Biochemist: The target is a flavodoxin-like domain-containing protein from a Tissierellia bacterium, possibly just one domain of it: MNKNPLVLYSSKYGHTKKYAELIAQRLNVKANNIEDTDLEKLSDVDVIIYGSSLYAGNINKSKEISKLIEKELIIFTVGLANPKNTDYEEVVNRNFSTKDKEKIKFFHLMGGIDYTKMSLKHKMMMWVMINILIRKQLKENPTPDLISLKESYGKSLEVFDNKNLEELIKYVEDTL

The starting design is a 66-residue minibinder: SPKLTPEEQEDLRIAVTDFVDIGRQYLSPSLAPELIAYVRFFFRAAKGDPADEQYFVDRVRRFYAR

Modelled complex:
Amino acid sequence: MNKNPLVLYSSKYGHTKKYAELIAQRLNVKANNIEDTDLEKLSDVDVIIYGSSLYAGNINKSKEISKLIEKELIIFTVGLANPKNTDYEEVVNRNFSTKDKEKIKFFHLMGGIDYTKMSLKHKMMMWVMINILIRKQLKENPTPDLISLKESYGKSLEVFDNKNLEELIKYVEDTL
Amino acid sequence: SPKLTPEEQEDLRIAVTDFVDIGRQYLSPSLAPELIAYVRFFFRAAKGDPADEQYFVDRVRRFYAR
């Protein structure tokens, strides 16, 4: 490798951390929590791979990461919905200026749902989704995916986005 | 009036993100008004940020406008 990579993550539920650790393992480095990393002391780092969970369209510490724009920035998000169904241009525009976003490479990965780690309010919202809204949808148009979602209630639904992860890893390896 | 802590604000965003994303993936357009009504209710009941509420409402509307 001709360039020194740093793998960073920000994650509440651990799914972003899992992806970051897989990327770091492929690069033979460690994944680092951004909250434990001094972003002002990265003179030896040429390429930053940063993963953030995506909540309300927010990428954690996006302003601080933008200050590192002279390095090569590769950012991935981890969200709960299928990436093909999400308007990621809006997410990028919310977090980065037009100038900066043109210099950053973005990837978007799908994560899973873990009902066992939810707060009480989160569980109540999921109860409404499953028992009111999904129940209504099931009565009108049952599909295998919808039945599977209902049956996962109270458990964890693990989703692993291998295709998009491998595309990200290939891009990173080609950059180094 | 009491404000949500940064941690409570983030927890609410996580919860509503999951709610909206599941709704977008699995619900027909005919349920979009009901999905929006629940988003507004959840934010108001939790005393959440009105800007976040509007972001999620707009997200649902954009998805079902296609």

Where do they meet?

Structural biologist: The binder's three helices cover target loops around Lys12, Ala56 and Leu80, plus a largely hydrophobic helical stretch from His122 to Gln137. All structures and binding effects here come from computation rather than measurement.

Biochemist: Each candidate mutates the best binder so far, the parent sequence. In helix 3, Phe63 grazes target Asn85. Is p.Phe63His expected to keep, gain or lose binding?

Structural biologist: Likely to gain, so it becomes the parent sequence. Histidine makes no lasting contact with the target, leaving the gain unexplained.

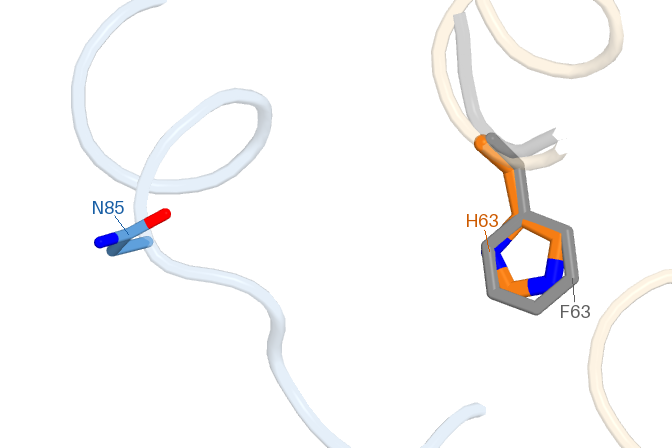
The p.Phe63His mutation near target Asn85, with the old side chain gray, the new one orange and target residues blue. The close-ups each come from a single predicted structure, whose polar contacts are dashed; only those that persist from model to model count as bonds in the text.

Biochemist: Ser30, in helix 2, has no stable target partner. Is p.Ser30Lys predicted to improve on the parent sequence?

Structural biologist: No, roughly equal, and it is set aside. Lysine forms a salt bridge with target Glu140, but surrounding water may leave that pairing worth little.

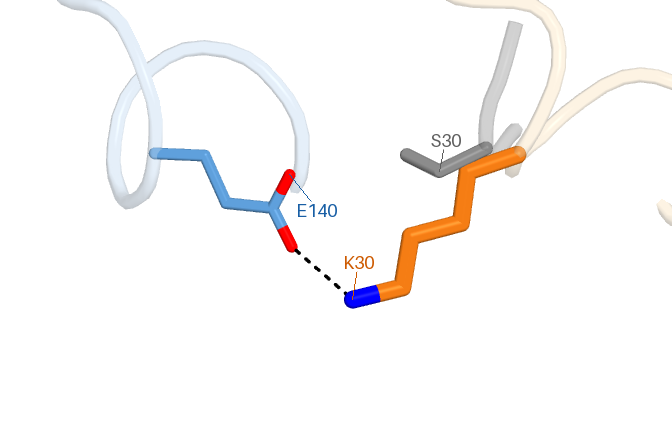
The p.Ser30Lys mutation with target Glu140.

Biochemist: Asp21 in helix 1 rests against target Leu80 and Ala81, and Tyr38 in helix 2 against target Val128, Ile132 and Leu133. Does p.Asp21Leu with p.Tyr38Met give a stronger predicted binder?

Structural biologist: No, weaker. Leu21 retains only Ala81, and Met38 only Val128. Thinner packing at either position could be responsible.

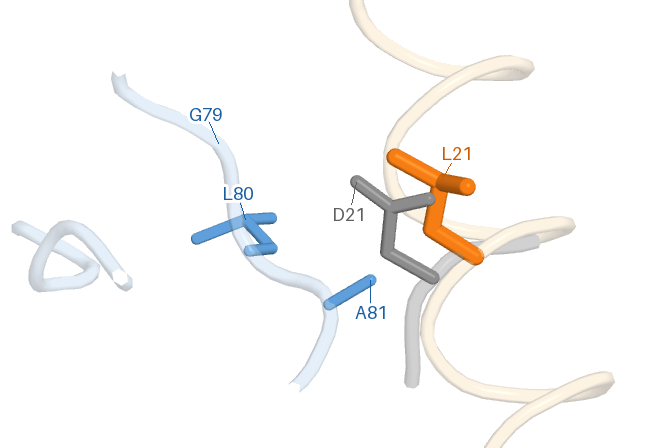
The p.Asp21Leu mutation with target Gly79, Leu80 and Ala81.

Biochemist: Leu31, in helix 2, lies against target Lys136 and Gln137. What is the predicted effect of p.Leu31Phe?

Structural biologist: Neutral, so leucine stays. The ring also reaches target Leu133, but binder Ser28 loses a hydrogen bond to Gln137, perhaps cancelling the benefit.

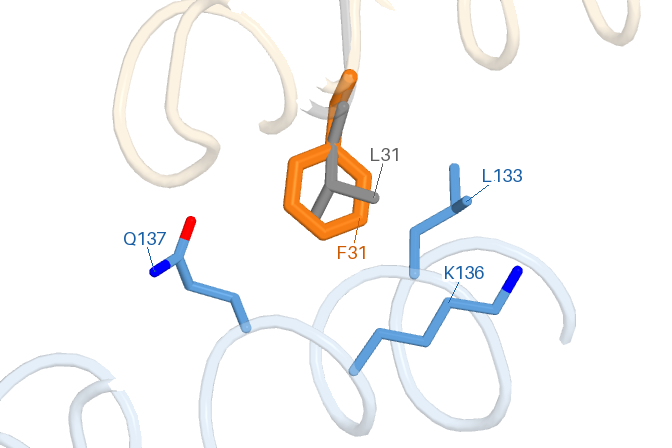
The p.Leu31Phe mutation with target Leu133, Lys136 and Gln137.

Biochemist: In helix 1, Glu10 brushes target Tyr55 and Arg24 brushes target Ala81. Phe42, in helix 2, covers target Met125 and Val128. Sort p.Glu10Asp with p.Arg24Thr and p.Phe42Leu: stronger, weaker or no change?

Structural biologist: A much stronger predicted binder, and all three carry forward. Asp10 still brushes Tyr55, Thr24 has no regular partner, and Leu42 keeps only Met125. Elsewhere, binder Asp21 gains a hydrogen bond to target Leu80's backbone, and binder Arg13 meets target Tyr55. Helix 1 may sit better, but no single mutation can be credited.

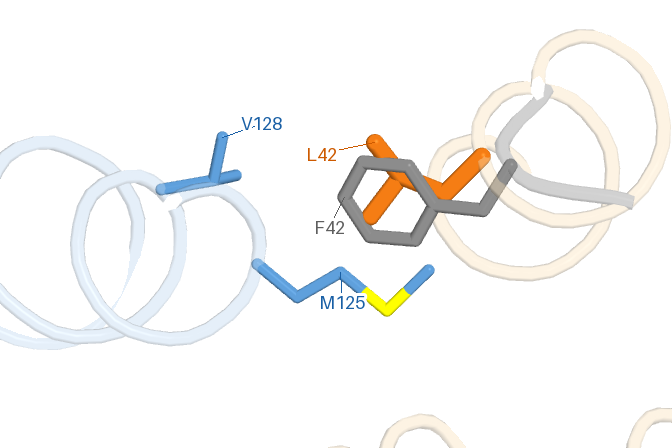
The p.Phe42Leu mutation with target Met125 and Val128.

Biochemist: Asp21 now hydrogen-bonds to the backbone of target Leu80 and Ala81, while Phe56, in helix 3, touches target Ala56. Should p.Asp21Ser with p.Phe56Leu keep, gain or lose binding?

Structural biologist: Likely to lose heavily, with no reliable placement of the binder. Serine may be too short to reach that backbone, or leucine may fill the ring's space poorly.

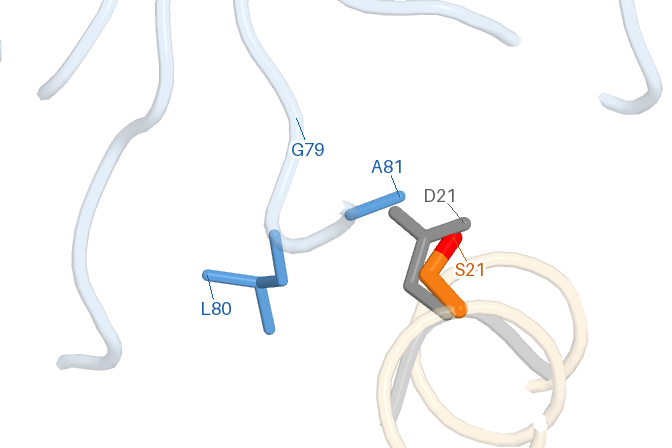
The p.Asp21Ser mutation, laid onto the earlier design's pose, with target Gly79, Leu80 and Ala81.

Biochemist: In helix 1, Glu7 forms a salt bridge with target Lys12, and Ala15 touches target His122. Tyr38 still covers target Val128, Ile132 and Leu133. Are p.Glu7Ala, p.Ala15Gly and p.Tyr38Leu together a predicted improvement?

Structural biologist: No, roughly equal, so the parent sequence stands. The salt bridge goes and Gly15 only skims the target, while Leu38 keeps Val128 and Leu133. The lost contacts appear dispensable, at least in this combination.

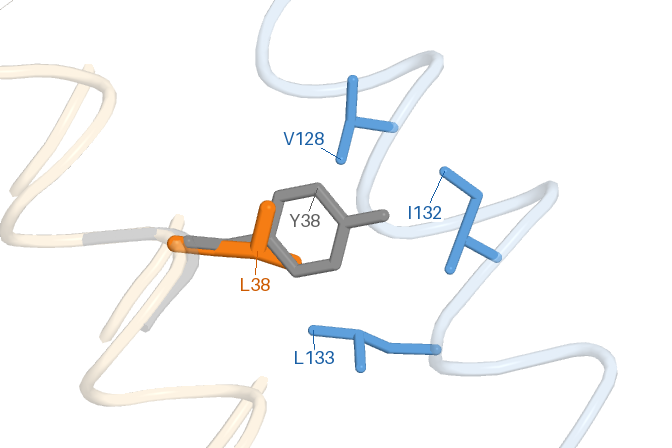
The p.Tyr38Leu mutation with target Val128, Ile132 and Leu133.

Biochemist: Tyr26, ending helix 1, sits against target Asp145, Leu146 and Leu149. Ser28, in the following loop, hydrogen-bonds to target Gln137 through both backbone and side chain, and Asp52, in helix 3, touches target Ala56. Is p.Tyr26Phe with p.Ser28Glu and p.Asp52Ile predicted to bind more strongly?

Structural biologist: No, far more weakly. Phe26 keeps its neighbours and adds a backbone hydrogen bond to Gln137. Glu28 loses the side-chain hydrogen bond, and Ile52 and binder Arg13 both retreat from Ala56. Either loss might matter.

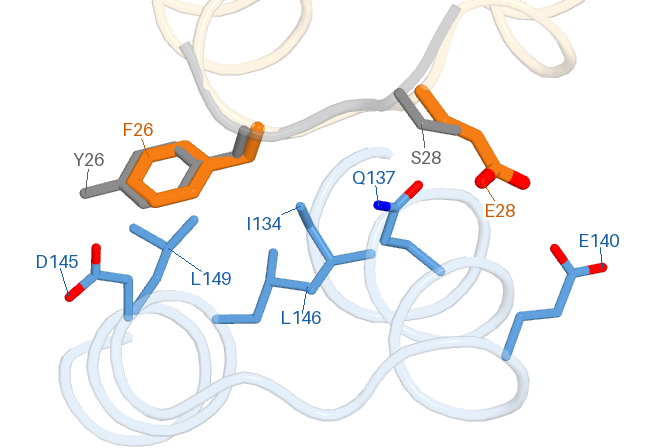
The p.Tyr26Phe and p.Ser28Glu mutations with target Ile134, Gln137, Glu140, Asp145, Leu146 and Leu149.

Biochemist: In helix 1, Asp18 touches target Leu80 and hydrogen-bonds to target His122, while Ile22 meets target Leu80, Met126 and Met129. Terminal Arg66 hydrogen-bonds to target Asn85's backbone. What is the predicted effect of p.Asp18Tyr, p.Ile22Trp and p.Arg66Thr together?

Structural biologist: Strongly negative. The binder shifts: Tyr18 moves to target Tyr115 and Met118, and Trp22 to target Ile130, Ile134 and Ser152. Thr66 loses its grip, and binder Asp11 loses its salt bridge to target Lys12. The large rings probably do not fit the original arrangement.

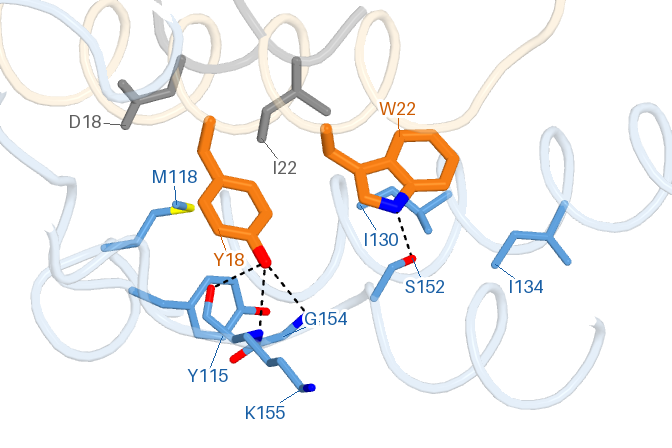
The p.Asp18Tyr and p.Ile22Trp mutations with target Tyr115, Met118, Ile130, Ile134, Ser152, Gly154 and Lys155.

Biochemist: Ser30 now grazes target Glu140, and Leu42 touches target Met125. Which bin for p.Ser30Lys with p.Leu42Phe: stronger, weaker or unchanged?

Structural biologist: Stronger in the prediction, and both join the parent sequence. Lys30 merely grazes Glu140, whereas Phe42 regains target Val128. Since lysine alone was neutral earlier, the ring is the likelier contributor, although the background differs.

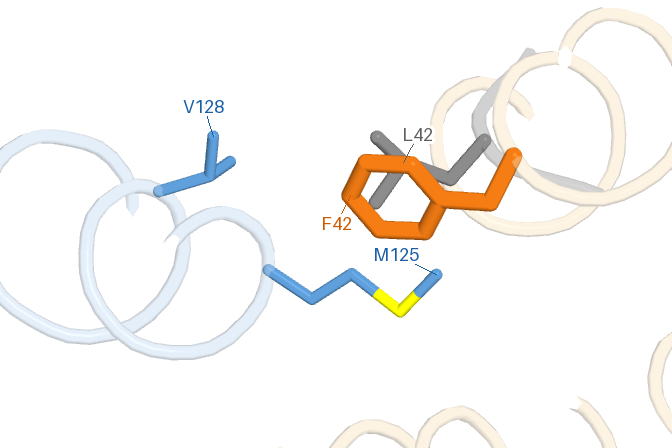
The p.Leu42Phe mutation with target Met125 and Val128.

Biochemist: Arg62, in helix 3, forms a salt bridge with target Glu90. Is p.Arg62Phe expected to keep, gain or lose binding?

Structural biologist: Likely to lose a great deal. Phenylalanine cannot pair with the carboxylate and finds no other partner. Binder Glu7 and Asp11 also lose links to target Lys12 and Tyr13 respectively, suggesting that arginine helps position the whole binder.

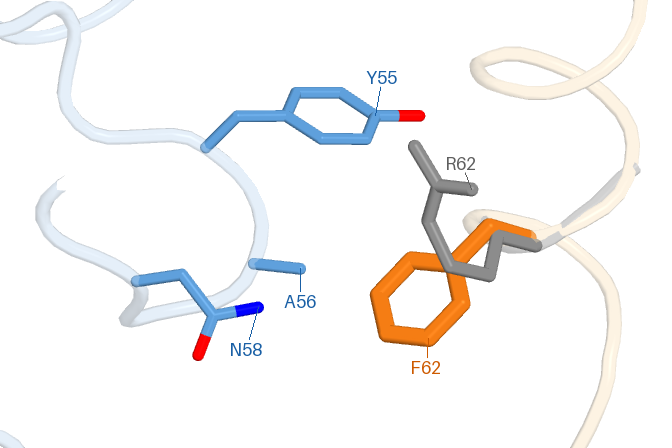
The p.Arg62Phe mutation, with the old binder laid onto the new pose, near target Tyr55, Ala56 and Asn58.

Biochemist: Tyr26 lies against target Ile134, Asp145, Leu146 and Leu149. Is p.Tyr26Asn a predicted improvement?

Structural biologist: No, about level, and tyrosine stays. Asparagine keeps only Leu146, so the ring's broad contact apparently adds little.

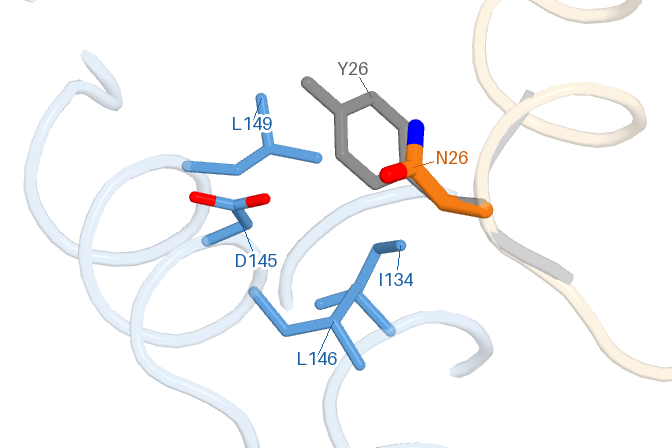
The p.Tyr26Asn mutation with target Ile134, Asp145, Leu146 and Leu149.

Biochemist: Glu34, in helix 2, touches target Leu133 and forms a salt bridge with target Lys136. Phe42 covers target Met125 and Val128. Does p.Glu34Arg with p.Phe42Ile make a stronger predicted binder?

Structural biologist: No, much weaker. Arg34 puts positive charge beside Lys136, and Ile42 loses Val128. Repulsion is a plausible cause, since Leu42 also lacked that contact in a well-placed candidate, but isoleucine may contribute.

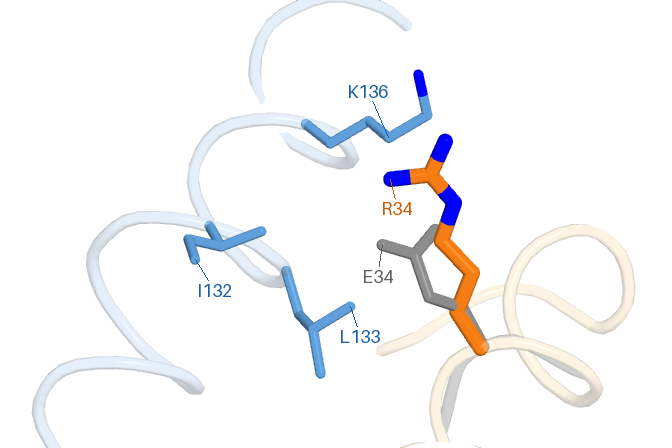
The p.Glu34Arg mutation with target Ile132, Leu133 and Lys136.

Biochemist: With Asp18 touching target Leu80 and hydrogen-bonded to target His122, and Glu34 paired with target Lys136, what is the predicted effect of p.Asp18Leu plus p.Glu34Pro?

Structural biologist: Sharply negative. Leu18 turns to target Ile113, Tyr115, Met118 and Met126, while Pro34 keeps only target Leu133. Hydrophobic contact seemingly cannot replace the polar links, and proline may also distort helix 2.

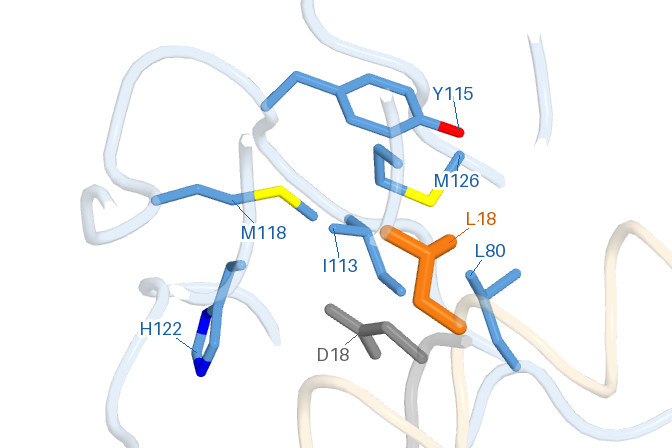
The p.Asp18Leu mutation with target Leu80, Ile113, Tyr115, Met118, His122 and Met126.

Biochemist: In helix 1, Thr17 skims target Leu54 and Ala56, and Phe19 nestles among target Met125, Val128, Met129 and Leu133. Binder Tyr55, in helix 3, touches target Ala56, Gly57 and Arg94 and hydrogen-bonds to target Glu90. Stronger, weaker or unchanged for p.Thr17Ile with p.Phe19Met and p.Tyr55Phe?

Structural biologist: Far weaker by prediction, and no dependable binding arrangement emerges. Losing the Phe19 ring, losing the Tyr55 hydroxyl or crowding position 17 could each contribute.

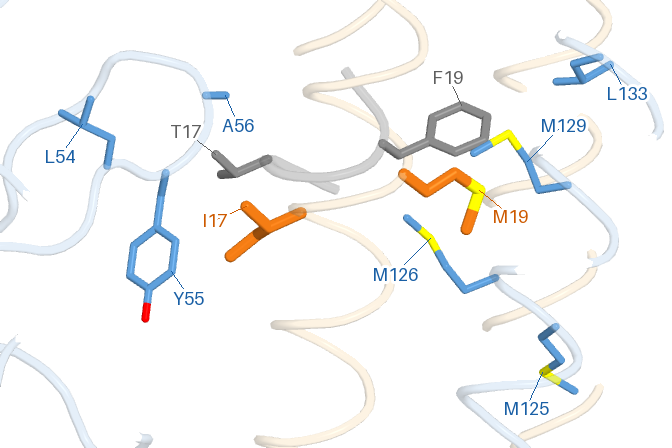
The p.Phe19Met and p.Thr17Ile mutations with target Leu54, Tyr55, Ala56, Met125, Met126, Met129 and Leu133.

Biochemist: Arg13, in helix 1, leans on target Tyr55 and Ala56, and Tyr26 on target Ile134, Asp145, Leu146 and Leu149. Should p.Arg13Ile with p.Tyr26Lys keep, gain or lose binding?

Structural biologist: Likely to lose substantially, and the binder's position becomes uncertain. Tolerance of Asn26 casts suspicion on losing arginine's long side chain, though a charged lysine among leucines could also hurt.

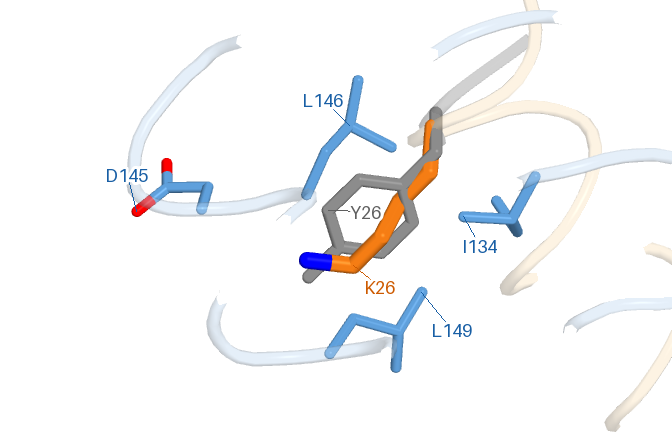
The p.Tyr26Lys mutation, laid onto the earlier design's pose, with target Ile134, Asp145, Leu146 and Leu149.

Biochemist: Which design comes out best?

Structural biologist: The one carrying p.Glu10Asp, p.Arg24Thr, p.Ser30Lys and p.Phe63His, predicted to bind far better than the start, with a confidently modelled interface: SPKLTPEEQDDLRIAVTDFVDIGTQYLSPKLAPELIAYVRFFFRAAKGDPADEQYFVDRVRRHYAR

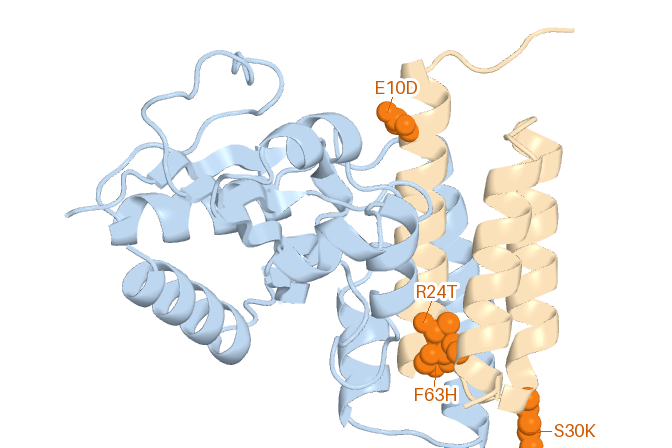
The final complex, with the target pale blue, the binder pale orange and side chains that differ from the start as orange spheres.

Biochemist: What does this target want from a binder?

Structural biologist: The predictions favor hydrophobic side chains along the target helix from Met125 to Leu133, supplied by binder Phe19, Ile22, Tyr38 and probably Phe42, with precisely placed polar groups around them. The clearest case is binder Arg62, facing target Glu90. Combined mutations also suggest keeping binder Asp18 for target His122, Asp21 for the Leu80 backbone, Ser28 for Gln137 and Glu34 for Lys136, along with Arg13 and Tyr55 beside target Ala56.

Binder positions 26, 30 and 31 allow some variation. The predictions discourage large rings at 18 and 22, positive charge or proline at 34, and trading the central polar links for extra hydrophobic contact.